The target was L-rhamnose mutarotase from Escherichia coli: MIRKAFVMQVNPDAHEEYQRRHNPIWPELEAVLKSHGAHNYAIYLDKARNLLFAMVEIESEERWNAVASTDVCQRWWKYMTDVMPANPDNSPVSSELQEVFYLP

The starting antibody Fv had these VH and VL chains, each numbered sequentially: VH: EVQLVESGGGLVQPGRSLRLSCTASGFIVNMYDMDWVRQAPGKGLEWVAEIENQLFLGHTEYAESVKGRFTISRDDSKSIVYLQMNSLRTEDTALYYCTRGFKSQLIGYSLYGIDVWGKGTTVTVSS VL: DIQMTQSPSSVSASVGDRVTITCRASQSINIALNWYQQKPGKAPKLLIYKASKLLSGVPSRFSGSGSGTDFTLTISSLQPEDFASYFCQQGYDYPYTFGGGTKVEME

This is the structural model for those sequences.
């Protein structure tokens, strides 16, 4: 399993709405994420800084990158653009984090 | 509606200073990378400076040709990005665009581009 | 600095022609390449990012390809509104350098 971590931003007035949209996420999105090998996906909010810290375990980079091409992921990204900054393809503005410690 | 409106350009003598302003609307300015790009008359485009989004604590970067003379900054409460241009030279003569960037920061490199451009403000540096 | 060499510097073409513009990076930039269109007196507009991804609303006659060091913008059938200057830009690392531009002119 490959571990990924990244940081995103949420709009200051959208903390509760962001959480509401993820509890639960769309059943179709959950299915796409699991079928593409995503496990233990968690997102944490730093309310003071409007930062979201995400961690996910993936079976392969190729299958993980393929999620972005799915219709449900593209619809989810567009749906999320009013609560967070987004790229031209509607994906969240994000930055990868380097793993410096892991205890299984 | 996303908009960028530049102001503060003008005619100045070499060695003098100008401050450009970029008023942003329709988005939260510190959540995006903001850049200045210039275009000398009849010439191509040159990236000048960037102030990164809050994920990078507003880190700034500069083209070598302006480093030490230009300072990019922002006022989040006013949604304004500034370019302070000191010790101006004739080769700084250009149309200056305020831009909004998109960036996927990867380990070791980025996928940066510009999705919003202002109309620009003209800076002319001549005796 | 990563140098971007764009060619040709100009091309004379007619409506309906296929136009190919190339951009070469002085080192590998993966897919971190953008294409912009600039009409006279106007700000540039993004056409293509990540080497090949068309921005929403860009006509399908525009296509981009390449990775690493060699990149191509193709206009499959030139339209009257496509007479403009085109610039590539690497988005890989600071400074985010542009190619010298290609002016596409009516013959």
């Amino acid at each position: 399993m490959i571990r990924k971590a990244f940081v995103m931003q949420v709009n200051p007035d959208a903390h509760e709405e962001y959480q509401r949209r993820h509890n639960p996420i769309w059943p179709e999105l959950e299915a796409v994420l699991k079928s593409h090998g995503a496990h233990n996906y968690a997102i944490y909010l730093d309310k003071a800084r409007n930062l979201l810290f995400a961690m996910v375990e993936i079976e392969s980079e190729e299958r993980w990158n393929a999620v972005a091409s799915t219709d449900v992921c593209q619809r989810w990204w567009k749906y999320m653009t009013d609560v967070m900054p987004a790229n031209p393809d509607n994906s969240p503005v994000s930055s990868e984090l380097q793993e410096v410690f892991y205890l299984p | 509606e996303v908009q960028l409106v530049e102001s503060g350009g003008g005619l100045v003598q070499p060695g003098r200073s100008l401050r450009l302003s970029c008023t942003a609307s329709g988005f939260i300015v510190n959540m995006y990378d903001m850049d200045w790009v210039r275009q000398a008359p009849g010439k191509g485009l040159e990236w000048v400076a960037e102030i990164e989004n809050q994920l990078f604590l507003g880190h700034t970067e500069y083209a070598e040709s302006v480093k030490g003379r230009f300072t990019i900054s922002r006022d989040d409460s006013k949604s304004i990005v500034y370019l302070q241009m000191n010790s101006l030279r004739t080769e700084d003569t250009a149309l200056y665009y305020c831009t909004r960037g998109f960036k996927s920061q990867l380990i070791g490199y980025s996928l940066y581009g510009i999705d919003v451009w202002g109309k620009g403000t003209t800076v002319t540096v001549s005796s | 600095d990563i140098q971007m060499t764009q060619s040709p510097s100009s091309v004379s073409a007619s409506v309906g022609d296929r136009v190919t513009i190339t951009c070469r990076a002085s080192q590998s930039i993966n897919i971190a390449l953008n294409w912009y269109q600039q009409k006279p007196g106007k700000a540039p507009k993004l056409l293509i990012y990540k080497a090949s991804k068309l921005l929403s609303g860009v006509p399908s006659r525009f296509s981009g390809s390449g990775s690493g060091t060699d990149f191509t913008l193709t206009i499959s059938s030139l339209q009257p509104e496509d007479f403009a200057s085109y610039f590539c830009q690497q988005g890989y690392d600071y400074p985010y350098t542009f190619g010298g531009g290609t002016k596409v002119e009516m013959e």

All structures and binding effects were computed, and none was measured experimentally.

The first candidate changed K to R at VH position 103 and Q to K at VH 105, both in CDR-H3, and L to Q at VL 55 in CDR-L2. The starting design, which served as the template, had no reliable pose, so the original contacts were unknown. The prediction was reduced binding. The variant also lacked a reliable pose, leaving the loss unexplained.

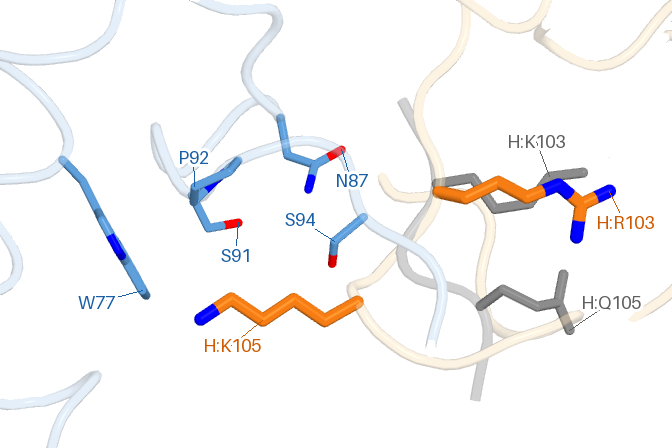
Q to K at VH 105 and K to R at VH 103 near target N87 and S94, with the old binder laid onto the new pose (old side chains gray, new orange, target blue). Each close-up shows one of several predicted models, with close polar atoms joined by dashes; the discussion ignores those that don't recur across predictions.

The second candidate changed Y to A at VH 32, removing an aromatic ring from CDR-H1. It was expected to bind less avidly than the template. No dependable pose showed what the ring had contributed.

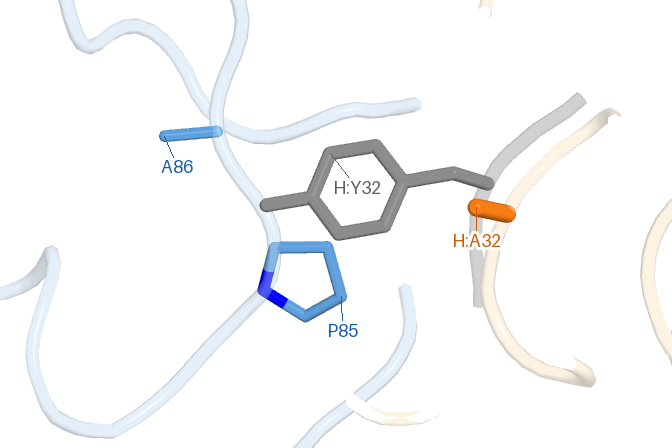
Y to A at VH 32, beside target P85 and A86.

The third candidate combined Y to L at VH 32, F to T at VH 56 in CDR-H2, and D to V at VH 115 in CDR-H3. It was modelled as associating less readily than the template, and its placement remained uncertain.

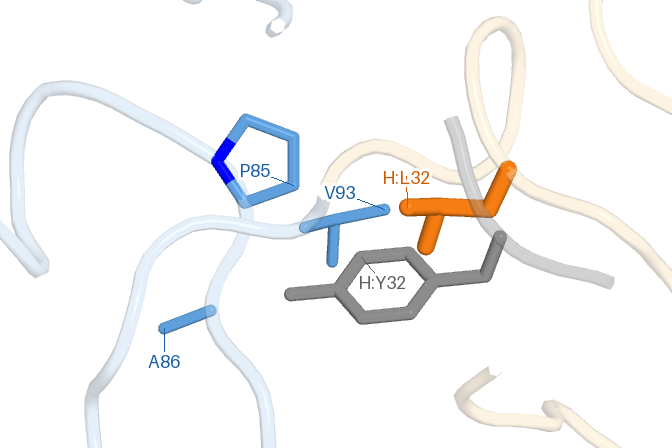
Y to L at VH 32, with target P85, A86 and V93.

The fourth candidate changed Q to W at VH 54 in CDR-H2, along with F to L at VH 102 and S to L at VH 104 in CDR-H3. Predicted binding fell, again without trustworthy contacts to interpret.

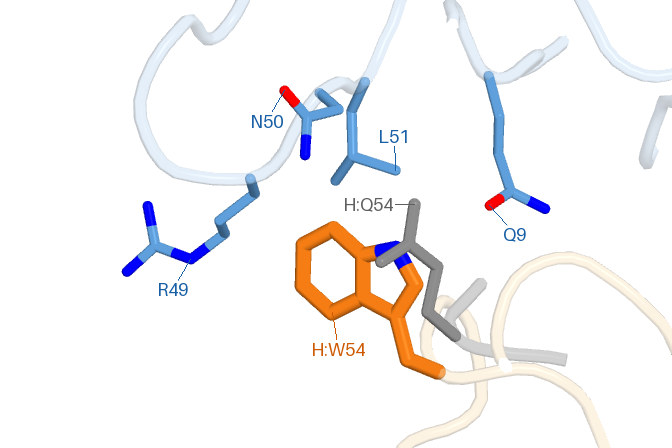
Q to W at VH 54, with target Q9, R49, N50 and L51.

The fifth candidate joined F to L at VH 102 with I to K at VH 28 in CDR-H1 and L to H at VH 106 in CDR-H3. It was expected to bind less avidly. Its pose was unresolved, and the starting design remained the template.

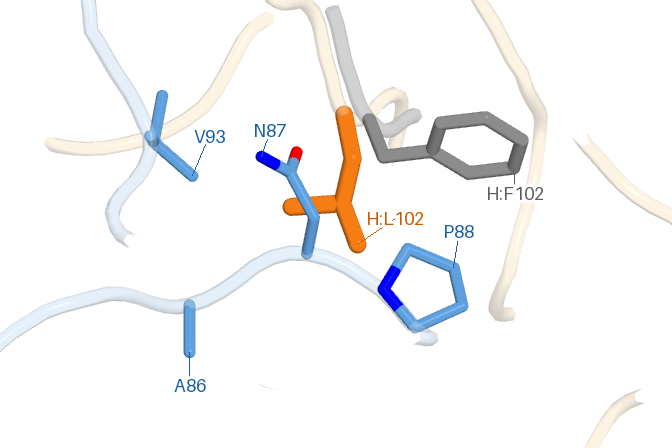
F to L at VH 102, with target A86, N87, P88 and V93.

The sixth candidate changed F to E at VH 56, S to L at VH 104 and Q to H at VH 105, none with known contacts. It was predicted to associate far more readily and became the template. A defined pose emerged: VH E56 hydrogen-bonded to target S95, VH L104 lay against target N87, and VH H105 hydrogen-bonded to the backbone of target S94. Polar partners plausibly suited this serine-rich loop, but no substitution could be credited alone. Indeed, VH L104 had also appeared in the unsuccessful fourth candidate.

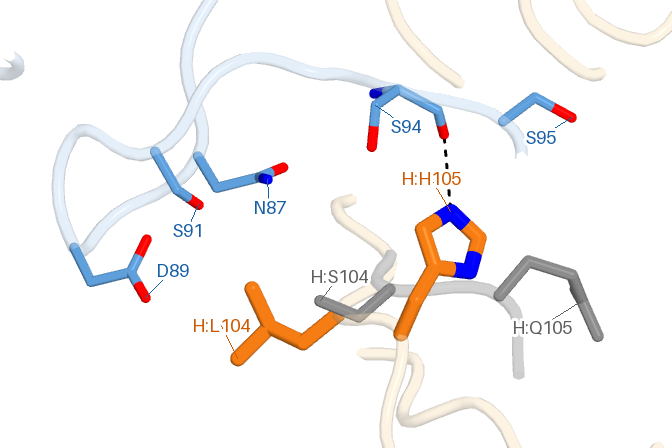
Q to H at VH 105 and S to L at VH 104 near target N87 and S94, with the old binder laid onto the new pose.

The seventh candidate changed M to T at VH 31, N to L at VH 53 and H to T at VH 105. In CDR-H1, VH M31 had contacted target Q9 and P85, its backbone hydrogen-bonding to Q9. VH N53 in CDR-H2 had grazed target V93, and the histidine had bonded to target S94. The prediction was greatly reduced binding. VH T31 preserved the methionine's contacts, but VH T105 lost the hydrogen bond. Packing of VH Q54 against target Q9 and VH L55 against target V93 also disappeared. These losses probably outweighed a new contact between VL L55 and target P88.

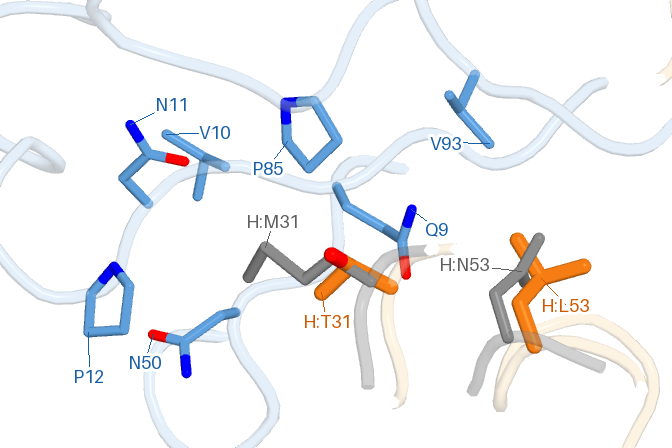
M to T at VH 31 and N to L at VH 53, with target Q9, P85 and V93.

The eighth candidate changed I to P at VH 107 and I to M at VH 114 in CDR-H3, and Y to L at VL 96 in CDR-L3. VH I107 had brushed target N65, while the others had no persistent contact. The variant was expected to bind more avidly, and all three substitutions entered the template. The contacts were unchanged and did not explain the gain, although proline might have stiffened the loop in a useful shape.

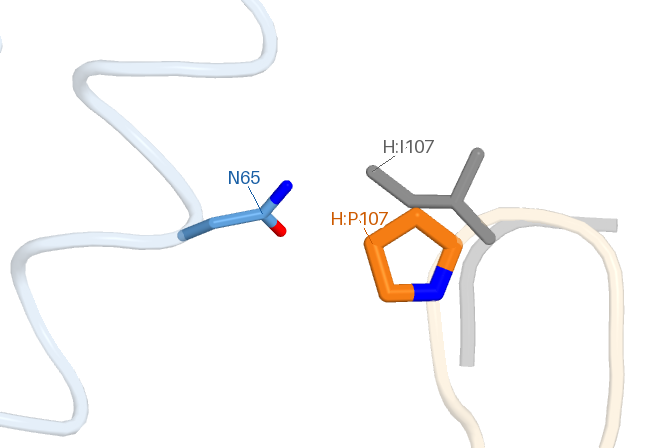
I to P at VH 107, near target N65.

The ninth candidate changed I to W at VH 28, Y to M at VH 32 and L to Y at VL 55. The old residues had rested against target P12, P85 and P88, respectively, and VH Y32 had hydrogen-bonded to the backbone of target A86. The variant was modelled as associating about as readily as the template, which was kept. VH W28 spread across target N11, P12 and D13, while VL Y55 still met target P88. VH M32 contacted target P85 and V93 without the hydrogen bond, so added packing may have offset a polar loss.

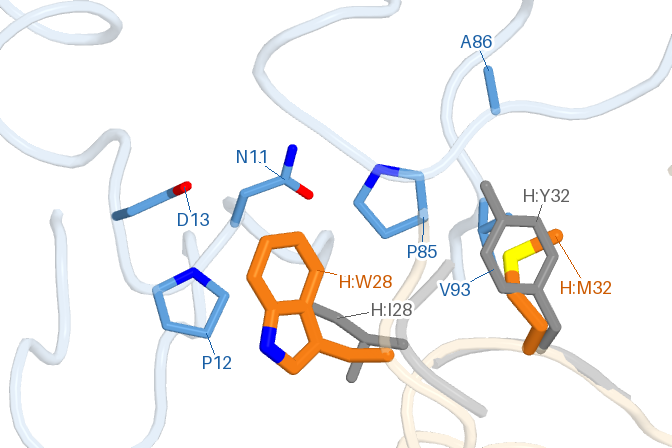
Y to M at VH 32 and I to W at VH 28, with target P12, P85 and A86.

The tenth candidate combined Y to M at VH 32 with L to W at VH 55 and Y to R at VL 49. In CDR-H2, VH L55 had nestled between target V7, M8 and Q9 on a strand and V93, S94 and S95 on a loop. The framework residue VL Y49 had covered target P88 and D89. Predicted binding dropped sharply, and the pose became unreliable. Since VH M32 had been tolerated in the ninth candidate, crowding by tryptophan or loss of the aromatic surface against proline seemed likelier causes.

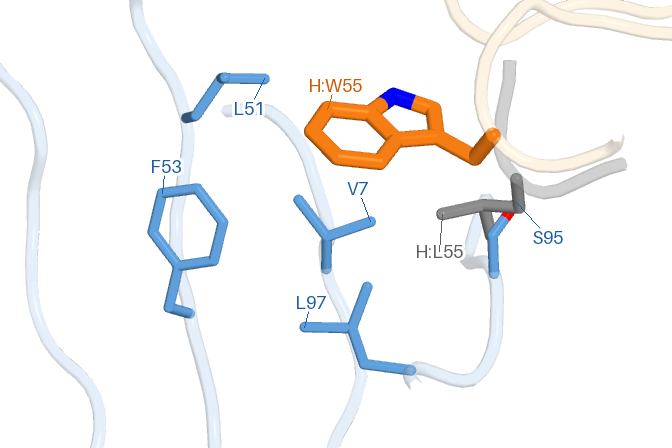
L to W at VH 55 near target V7, L51 and S95, with the old binder laid onto the new pose.

The eleventh candidate changed only E to K at VH 52, a CDR-H2 position without sustained target contact. It was expected to bind slightly more avidly and became the template. The lysine made no steady contact either, but hydrogen bonds appeared between the VH K103 backbone and target N87, and between VH H105 and the target S94 side chain. The charge reversal therefore seemed to act indirectly.

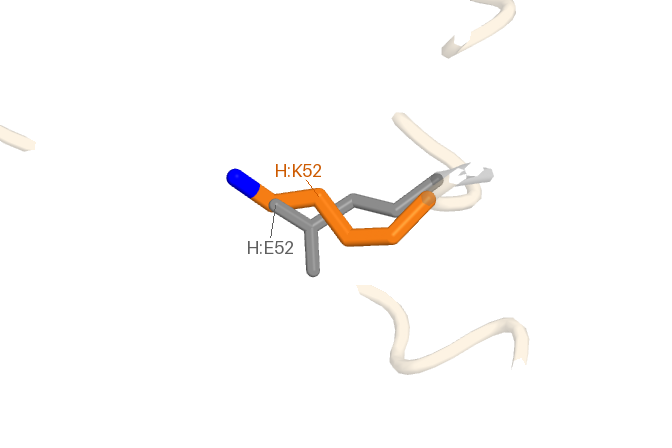
E to K at VH 52, with no target residue close enough to draw.

The twelfth candidate changed M to L at VH 31, E to L at VH 56 and Y to W at VL 49. The methionine had engaged target Q9 and P85, and the tyrosine target P88 and D89, while the glutamate now only skimmed target S95. The variant was predicted to associate far less readily and could not be placed reliably. Both candidates replacing VL Y49 had lost their pose, which implicated that tyrosine without isolating it.

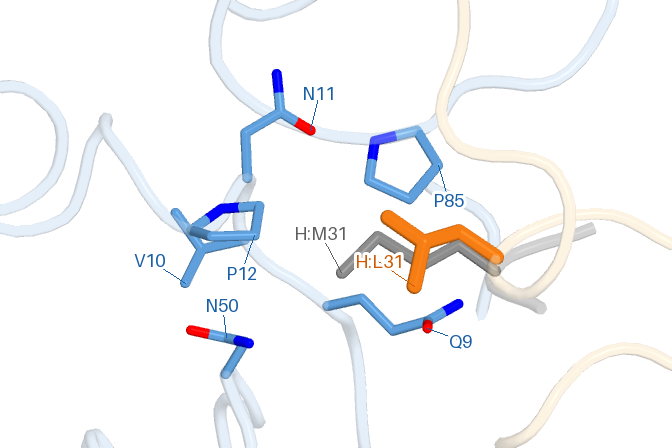
M to L at VH 31, with target Q9, P12 and P85.

The thirteenth candidate changed L to I at VH 55, H to K at VH 105 and L to Q at VL 55. These residues had, respectively, bridged the target's strand and loop, bonded to target S94 and leaned on target P88. Predicted binding was about unchanged, and the template stayed. VH I55 retained only the strand contacts, and VL Q55 scarcely reached target P88. However, VH K105 formed a salt bridge with target E96, which may have compensated.

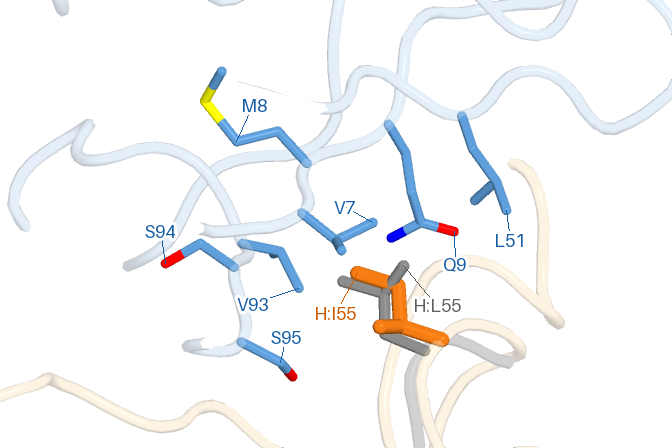
L to I at VH 55, with target V7 to Q9 and V93 to S95.

The fourteenth candidate changed N to W at VH 53, L to T at VH 55 and K to H at VH 103. The asparagine had grazed target V93, the leucine had spanned strand and loop, and the lysine backbone had bonded to target N87. The variant was expected to bind much as before and was not adopted. VH T55 contacted only target L51, but VH W53 covered target V7, Q9, V93 and S94, apparently taking over the leucine's role. VH H103 kept the backbone bond, which required no particular side-chain group.

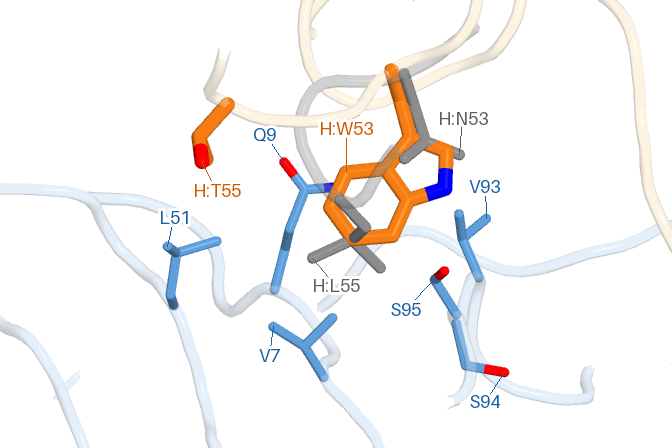
L to T at VH 55 and N to W at VH 53 near target V7, L51 and V93, with the old binder laid onto the new pose.

The fifteenth candidate changed L to S at the bridging VH 55, P to D at VH 107 and D to M at VH 115. The proline had brushed target N65, and the aspartate had met target P88. The variant was modelled as associating far less readily. VH S55 and VH D107 hydrogen-bonded to target S95 and N65, respectively, and VH M115 still met target P88. Yet the serine packed only against target V7, and VH Y32 lost its hold on target A86 and V93. The new hydrogen bonds apparently could not make up for these losses.

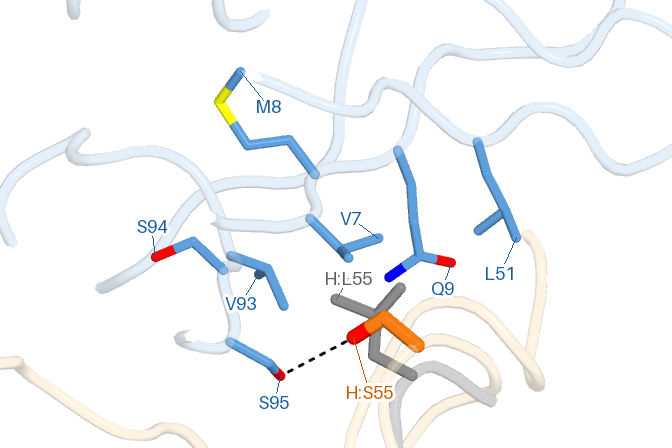
L to S at VH 55, with target V7, V93 and S95.

The sixteenth candidate changed M to L at VH 31, N to Y at VH 53 and E to L at VH 56. The methionine had engaged target Q9 and P85, while the others had lightly touched target V93 and S95. The prediction was much weaker binding. VH Y53 hydrogen-bonded to target S95, and VH L56 made no lasting contact. VH L31 lay against target M8, Q9 and L51, but neither it nor VH Q54 hydrogen-bonded to target Q9, a plausible cause of the loss. The twelfth candidate had shared both leucines, casting suspicion on that pair.

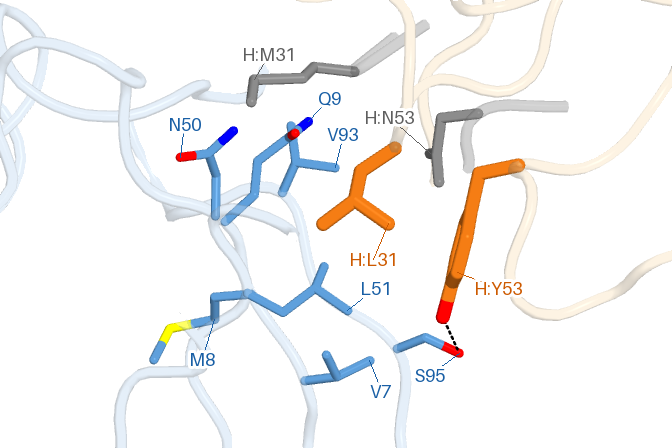
M to L at VH 31 and N to Y at VH 53, with target Q9, L51 and S95.

The best design was the eleventh candidate, predicted to bind far better than the start. It carried VH K52, E56, L104, H105, P107 and M114, together with VL L96: VH: EVQLVESGGGLVQPGRSLRLSCTASGFIVNMYDMDWVRQAPGKGLEWVAEIKNQLELGHTEYAESVKGRFTISRDDSKSIVYLQMNSLRTEDTALYYCTRGFKLHLPGYSLYGMDVWGKGTTVTVSS VL: DIQMTQSPSSVSASVGDRVTITCRASQSINIALNWYQQKPGKAPKLLIYKASKLLSGVPSRFSGSGSGTDFTLTISSLQPEDFASYFCQQGYDYPLTFGGGTKVEME

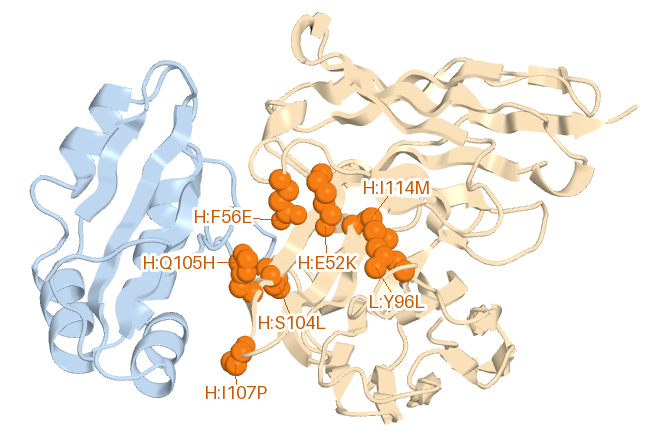
The final complex, with the target pale blue, the binder pale orange and side chains differing from the start as orange spheres.

Overall, the predictions favored hydrophobic coverage of the target surface between V7 to Q9 and V93 to S95. Leucine at VH 55 supplied it, although tryptophan at VH 53 appeared able to stand in. They also favored hydrogen bonds to target Q9 from VH Q54 and the VH M31 backbone, and a polar side chain with enough reach at VH 105, whether histidine for target S94 or lysine for target E96.

The target's prolines were met mostly by aromatic and aliphatic groups: P12 by VH I28, P85 by VH M31 and Y32, and P88 by VH F102 and D115 with VL L46, Y49 and L55. VH L104 and the VH K103 backbone held neighboring target N87. The predictions disfavored combinations that put serine or tryptophan at VH 55, threonine at VH 105 or leucines at both VH 31 and 56, or that replaced VL Y49, though none of these substitutions was tested alone.